Target, a MazG-like NTP pyrophosphohydrolase domain protein from Bacillales: MKELQSFMREYQKEMGWEISDENYARSRDSLLNNYMLLTTEVAEVAEELRKAFNLVREYAEEGMDEELAFQLASDQVKEELGKELADCLAYLIKFYNFFGIDLEESFYGKMDEVRKRRNKDGSLAEK

Starting design, a 64-residue minibinder: MSEAKRRERLARLARAIAILGPVVDTLTRDEWAEITAIEYAVSSDPRVTDEEALRQLRDLVARR

Backbone model:
Amino acid sequence: MKELQSFMREYQKEMGWEISDENYARSRDSLLNNYMLLTTEVAEVAEELRKAFNLVREYAEEGMDEELAFQLASDQVKEELGKELADCLAYLIKFYNFFGIDLEESFYGKMDEVRKRRNKDGSLAEK
Amino acid sequence: MSEAKRRERLARLARAIAILGPVVDTLTRDEWAEITAIEYAVSSDPRVTDEEALRQLRDLVARR
């Protein structure tokens, strides 16, 4: 993850897409913009899921087994879904870079926290 | 996503930032949720136009 975060830092600089750190007002507007872009990409992920579910319905109407239909639908949306998920990740990494948060440390630290909660409570298996 | 659709999205967002920027630092939790719902709707529902989404953002600001 450190290499990915470093790549994105250089990529954002090259493309002129950095969240502004000039002053509070510029940073505020830039952070809002990045949030709205992330929201837009989440909606694009949902659109790909909708396409997959529509394909399942179409195949099932033609007599196909639902499990097979979903496998075929999944294969058809996989490439574009991967691109939309990459866009989401890119906008998330812009926040990490702006606030100086180590992505790898933050992510694994959080996942360890979740694991410890499950082990203590015995209830996280359902999450 | 096509290049033309990307340009349209960026243009709408620039207008949205102009509407929201002046008030963003005082938005409530509920107002943030409403903005998120508006952005999600315009991005996912072809029946929601850019102008309708921007109108809803202006209405949110006007209610303050």
């Amino acid at each position: 993850m450190k290499e990915l975060q470093s790549f994105m830092r250089e990529y954002q600089k090259e493309m002129g897409w950095e969240i502004s750190d000039e002053n509070y007002a510029r940073s505020r507007d830039s952070l809002l913009n990045n949030y709205m872009l992330l929201t837009t990409e989440v909606a694009e992920v949902a659109e790909e899921l909708r396409k997959a579910f529509n394909l399942v319905r179409e195949y099932a109407e033609e007599g196909m087994d639902e499990e097979l239909a979903f496998q075929l639908a999944s294969d058809q949306v996989k490439e574009e879904l991967g691109k939309e998920l990459a866009d989401c990740l890119a906008y998330l990494i812009k926040f990490y870079n702006f606030f100086g948060i180590d992505l790898e440390e933050s992510f694994y630290g959080k996942m360890d926290e979740v694991r410890k909660r499950r082990n203590k409570d015995g209830s996280l298996a359902e999450k | 996503m096509s290049e033309a659709k990307r340009r349209e999205r960026l243009a709408r967002l620039a207008r949205a930032i102009a509407i929201l920027g002046p008030v963003v630092d005082t938005l409530t939790r509920d107002e943030w949720a409403e903005i998120t719902a508006i952005e999600y709707a315009v991005s996912s529902d072809p029946r929601v136009t850019d102008e309708e989404a921007l109108r809803q953002l202006r209405d949110l600001v006007a209610r303050r």

The site is a largely helical surface of the target, with nonpolar Leu32, Met36 and Leu37 lying between Arg28 at one end and Glu41 and Glu44 at the other. From its first helix, the starting binder lays Leu13, Ala16, Ile17 and Leu20 across the nonpolar stretch and pairs Arg9 with both glutamates. From its second, Trp32, Thr36, Glu39, Tyr40 and Ser43 follow the target from Leu32 to Ala46.

All structures here are computed models, so every effect on binding is a prediction rather than a measurement. Each variant is compared with the parent sequence, meaning the best design up to that point.

## Variant 1: L13N/S44A

L13N/S44A is expected to enhance affinity, and both changes enter the parent sequence. In the first helix, Leu13 rests against target Met36 and Leu37, whereas Asn13 keeps the Met36 contact and hydrogen-bonds to target Asn33. A small amide plausibly suits this border between polar and nonpolar surface. Binder position 44, in the second helix, only grazes the target as either serine or alanine.

Among other shifts, binder Lys5 gains a salt bridge to target Glu44, binder Arg6 reaches target Trp17, and binder Glu39 loses its hydrogen bond to target Thr40. Neither change can be credited alone.

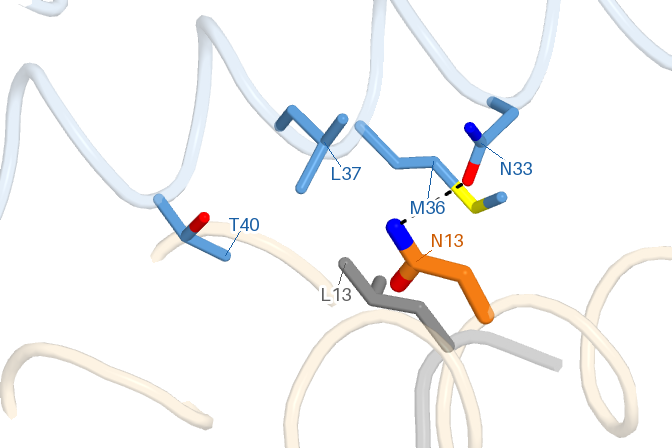
L13N near target Asn33, Met36, Leu37 and Thr40, with the old side chain gray, the new one orange and target residues blue. Each close-up shows one of several predicted models, with close polar atoms joined by dashes; some don't hold up in repeat predictions, and the text doesn't count them.

## Variant 2: I17T/Y40Q

I17T/Y40Q ranks far worse and is dropped. Ile17, in the first helix, spans target Asp29, Leu32, Asn33 and Met36; the smaller threonine touches Asp29 and hydrogen-bonds to Asn33 but gives up the nonpolar partners. In the second helix, Tyr40 covers target Val42 and Ala43, while glutamine lies against Thr39 and Ala43. The binder also loses its Lys5 salt bridge and Asn13 hydrogen bond. Poorer hydrophobic packing at either position could contribute.

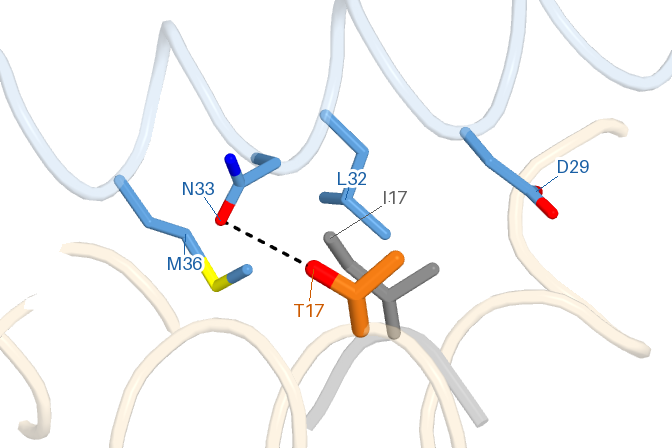
I17T with target Asp29, Leu32, Asn33 and Met36.

## Variant 3: N13H/T36Y

With N13H/T36Y, predicted affinity is much lower, so the parent sequence stays. Binder Asn13 and second-helix Thr36 hydrogen-bond to target Asn33 and Tyr35, respectively, and both give way to larger rings. Crowding is possible, but the variant cannot be placed reliably on the target, leaving its contacts unknown.

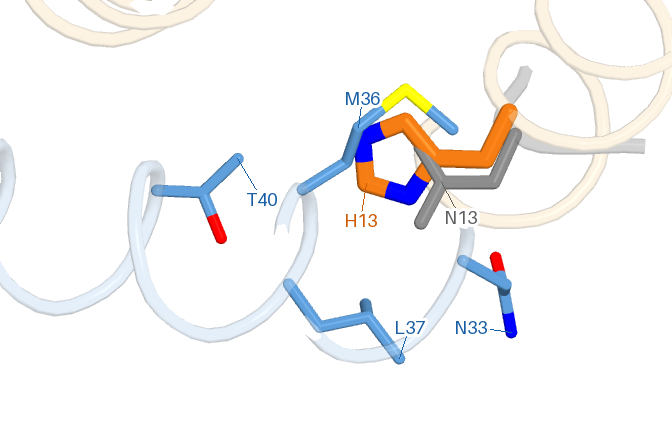
N13H with target Asn33, Met36, Leu37 and Thr40.

## Variant 4: M1R/L10V

The predicted effect of M1R/L10V is negative, and neither change is kept. At the binder's N-terminus, Met1 makes a backbone hydrogen bond to target Asp87; arginine instead sits near target Lys83, where like charges may repel. First-helix position 10 touches target Leu37 as either leucine or valine. The Lys5 salt bridge also disappears, as does the backbone hydrogen bond from binder Gly21 to target Arg28, so the cost may have several sources.

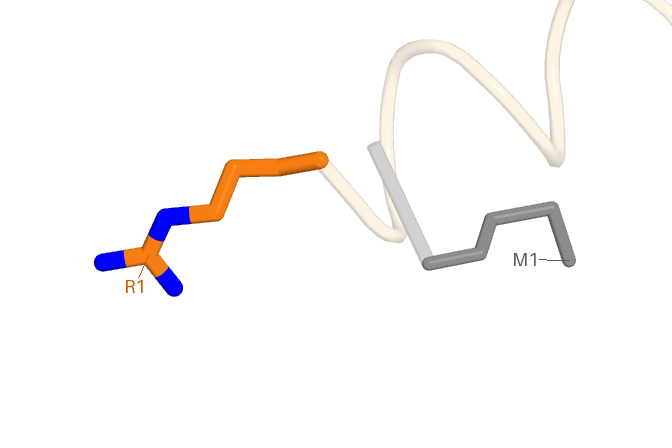
M1R, with the old binder laid onto the new pose and no target residue close enough to draw.

## Variant 5: R6A

R6A is expected to reduce affinity and is set aside. Arg6, in the first helix, leans against Trp17 in a target loop, while alanine makes no lasting contact. A methyl group is probably too short to reach the indole ring.

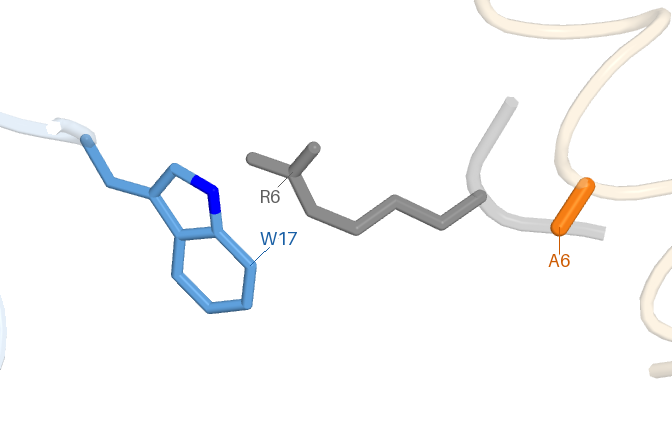
R6A beside target Trp17.

## Variant 6: Y40L

Y40L ranks worse, so tyrosine stays. Leucine meets target Thr39 in place of Val42 and Ala43, and on the binder's other helix Arg9 loses its salt bridges to target Glu41 and Glu44. This suggests that the tyrosine helps seat the binder as a whole.

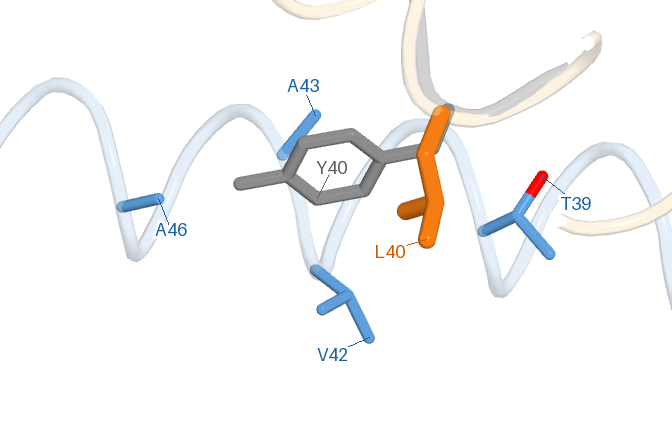
Y40L with target Thr39, Val42, Ala43 and Ala46.

## Variant 7: E39M

E39M is predicted to stabilize the complex and joins the parent sequence. Glu39, in the second helix, lies against target Met36 and Thr39 with no salt bridge to the target. Methionine keeps those contacts and adds target Thr40. The likely advantage is that a flexible, uncharged chain covers this surface without the cost of stripping water from a carboxylate.

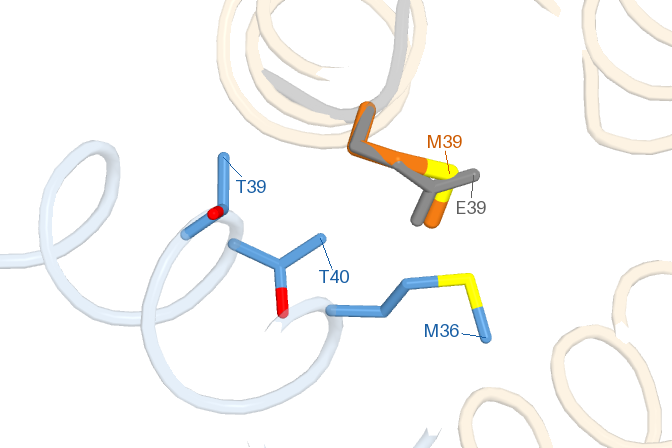
E39M with target Met36, Thr39 and Thr40.

## Variant 8: L20F/Y40S

L20F/Y40S ranks far worse than the new parent sequence and is discarded. First-helix Leu20 normally touches target Leu32, and Tyr40 covers target Val42 and Ala43. The variant has no dependable modeled arrangement; phenylalanine may crowd the first spot, or serine may leave the second bare.

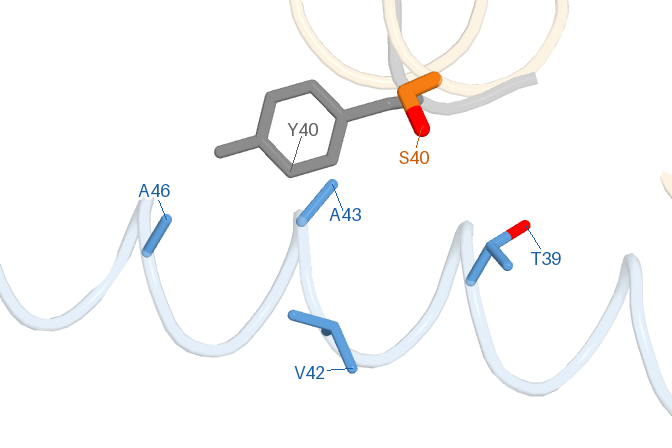
Y40S with target Thr39, Val42, Ala43 and Ala46.

## Variant 9: T36I

T36I is expected to reduce affinity sharply and is not kept. Isoleucine preserves threonine's branching but is larger and lacks the hydroxyl for a hydrogen bond to target Tyr35. Either difference could matter, and the modeled complex is too uncertain to separate them.

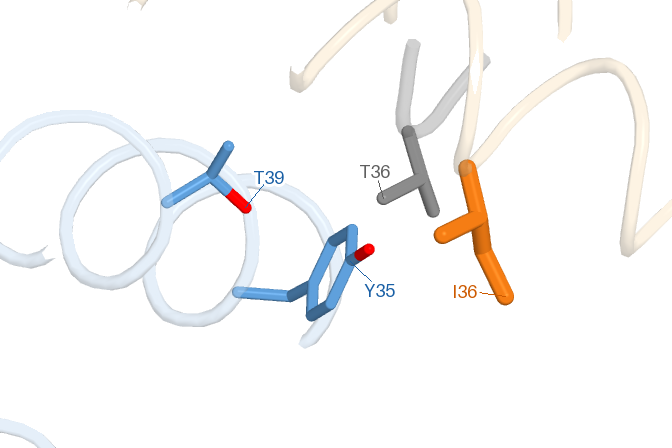
T36I with target Tyr35 and Thr39.

## Variant 10: D25F/S43L

The predicted effect of D25F/S43L is strongly negative, and the parent sequence stands. Asp25, in the binder's loop, only skims target Tyr24. Second-helix Ser43 nestles against target Thr40, hydrogen-bonding to its backbone and to target Glu44. A leucine side chain cannot make these bonds, but with paired changes and no trustworthy placement, the cause remains open.

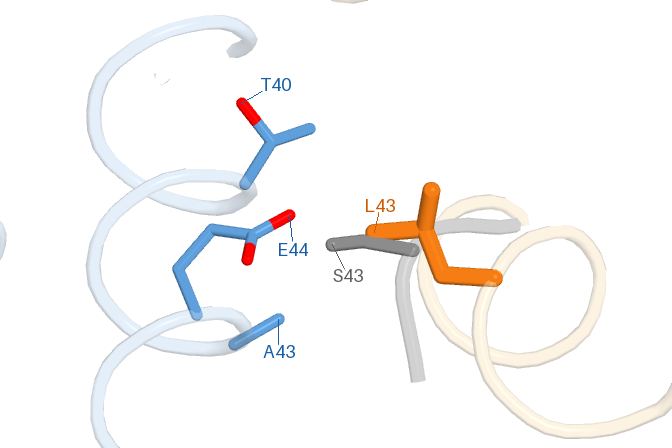
S43L with target Thr40, Ala43 and Glu44.

## Variant 11: Y40L

Y40L, now in a parent sequence carrying Met39, ranks far worse and is again dropped. This time the model cannot settle where the binder sits, so what replaces tyrosine's contacts with target Val42 and Ala43 is unknown. The size of a penalty can evidently depend on the surrounding sequence.

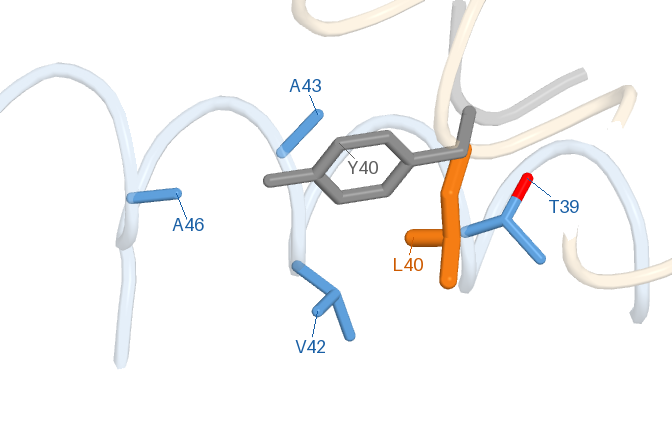
Y40L beside target Thr39, Val42, Ala43 and Ala46.

## Variant 12: M39Q/Y40I

M39Q/Y40I is predicted to destabilize the complex greatly and is not carried forward. Glutamine puts a polar amide where methionine meets target Met36, Thr39 and Thr40, and isoleucine removes the ring next to target Val42 and Ala43. Weaker packing is a reasonable guess, though no reliable structure supports it.

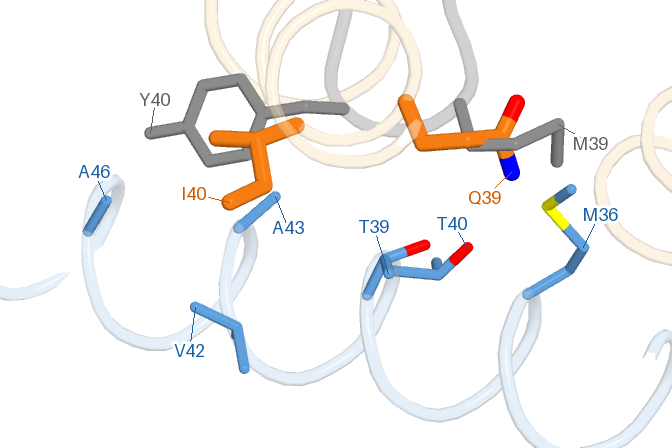
M39Q/Y40I with target Met36, Thr39, Thr40, Val42, Ala43 and Ala46.

## Variant 13: Y40W

Predicted affinity is much lower with Y40W, so Tyr40 remains. Tryptophan touches target Ala43 and Ala46 but leaves Val42, and binder Gly21 loses its backbone hydrogen bond to target Arg28. Aromatic character alone seems insufficient. Every replacement here that can be modeled with confidence lacks the Val42 contact, which points to tyrosine's particular shape.

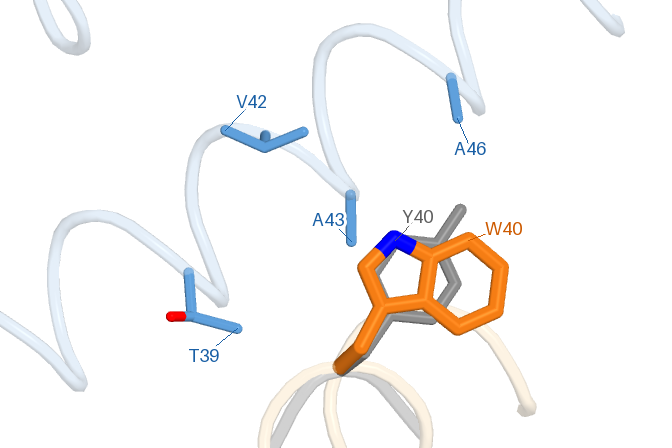
Y40W with target Thr39, Val42, Ala43 and Ala46.

## Variant 14: I17Y

I17Y ranks far worse and is set aside. In this parent sequence Ile17 fits among target Asp29, Asn33 and Met36, whereas the tyrosine variant has no clear position on the target. Together with the less direct evidence from I17T/Y40Q, this suggests a space suited to a medium-sized aliphatic side chain.

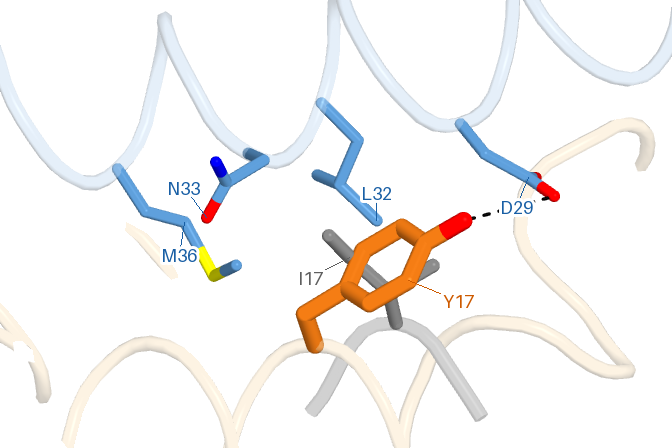
I17Y with target Asp29, Leu32, Asn33 and Met36.

## Variant 15: K5R

K5R has a negative predicted effect, and lysine is retained. Lys5, early in the first helix, forms a salt bridge with target Glu44, but arginine finds no consistent partner. Since the charge is unchanged, the reach or shape of the charged group probably matters.

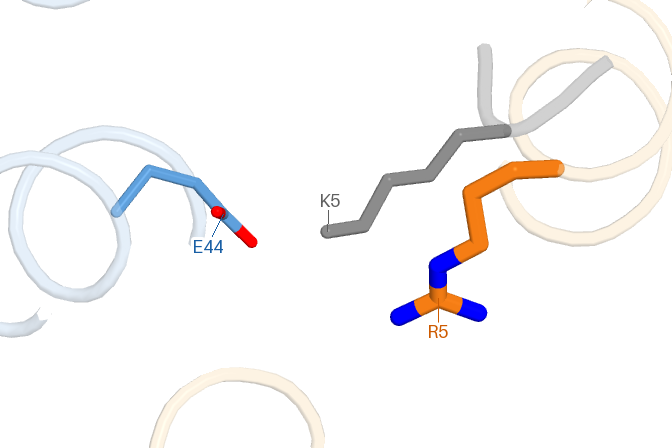
K5R beside target Glu44.

## Variant 16: R6L

R6L is expected to enhance affinity and enters the parent sequence. Leucine keeps the contact with target Trp17 while giving up arginine's hydrogen bond to target Tyr91. No contact is gained, so contacts alone do not explain the result. Read alongside R6A, it suggests that this position needs enough nonpolar bulk to reach the indole and can do without a charge.

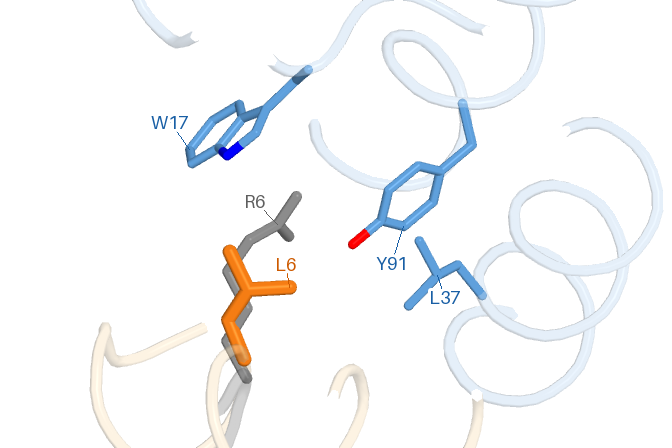
R6L with target Trp17, Leu37 and Tyr91.

## Variant 17: T36N

T36N ranks far worse, leaving the parent sequence unchanged. Asparagine still hydrogen-bonds to target Tyr35 and also rests against it, while binder Ile17 loses touch with target Met36. These differences hardly account for so large a drop. Given T36I and N13H/T36Y, the position may need threonine's combination of compact shape and hydroxyl.

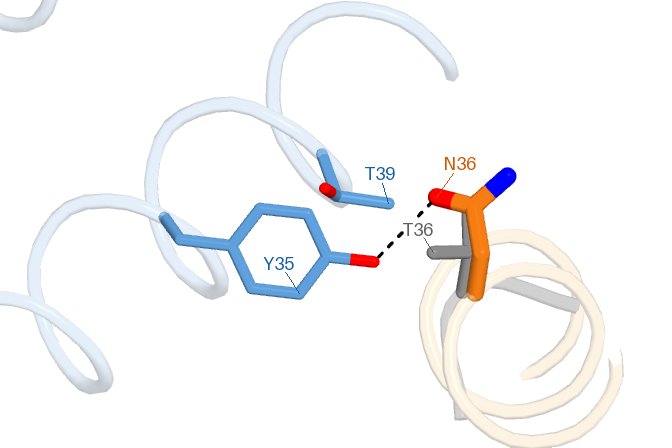
T36N with target Tyr35 and Thr39.

## The final design and what the target favors

The best design overall is variant 16, which carries R6L/L13N/E39M/S44A, ranks far better than the start and has a confidently predicted interface.

Final sequence: MSEAKLRERLARNARAIAILGPVVDTLTRDEWAEITAIMYAVSADPRVTDEEALRQLRDLVARR

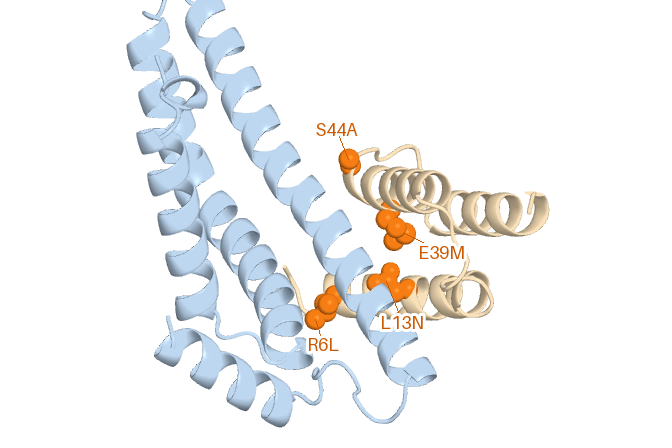
The whole final complex, with the target pale blue, the binder pale orange and side chains that differ from the start as orange spheres.

On the binder's first helix, the predictions favor a nonpolar side chain such as Leu6 against target Trp17 and a medium aliphatic one, Ile17, against target Leu32 and Met36. Binder Leu10, Ala16 and Leu20 extend this packing. Polar contacts accompany it: Asn13 bonds to target Asn33, the Gly21 backbone to target Arg28, Lys5 to target Glu44, and Arg9 to target Glu41 and Glu44.

On the second helix, they favor threonine at 36 facing target Tyr35, uncharged methionine at 39 over target Met36 and Thr39, and tyrosine at 40 on target Val42 and Ala43. Small, polar Ser43 bonds to target Thr40 and Glu44, and Trp32 covers target Leu32 and Tyr35. Support for binder Asn13 and Ser43 comes from paired changes, and the roles of Arg9, Ala16, Gly21 and Trp32 rest on modeled contacts alone.

The predictions argue against replacing binder Thr36 or Tyr40, even with similar residues, and against alanine at 6, arginine at 5 or a bulky ring at 17. More tentatively, they disfavor histidine at 13, a large side chain at 43 and added positive charge near target Lys83.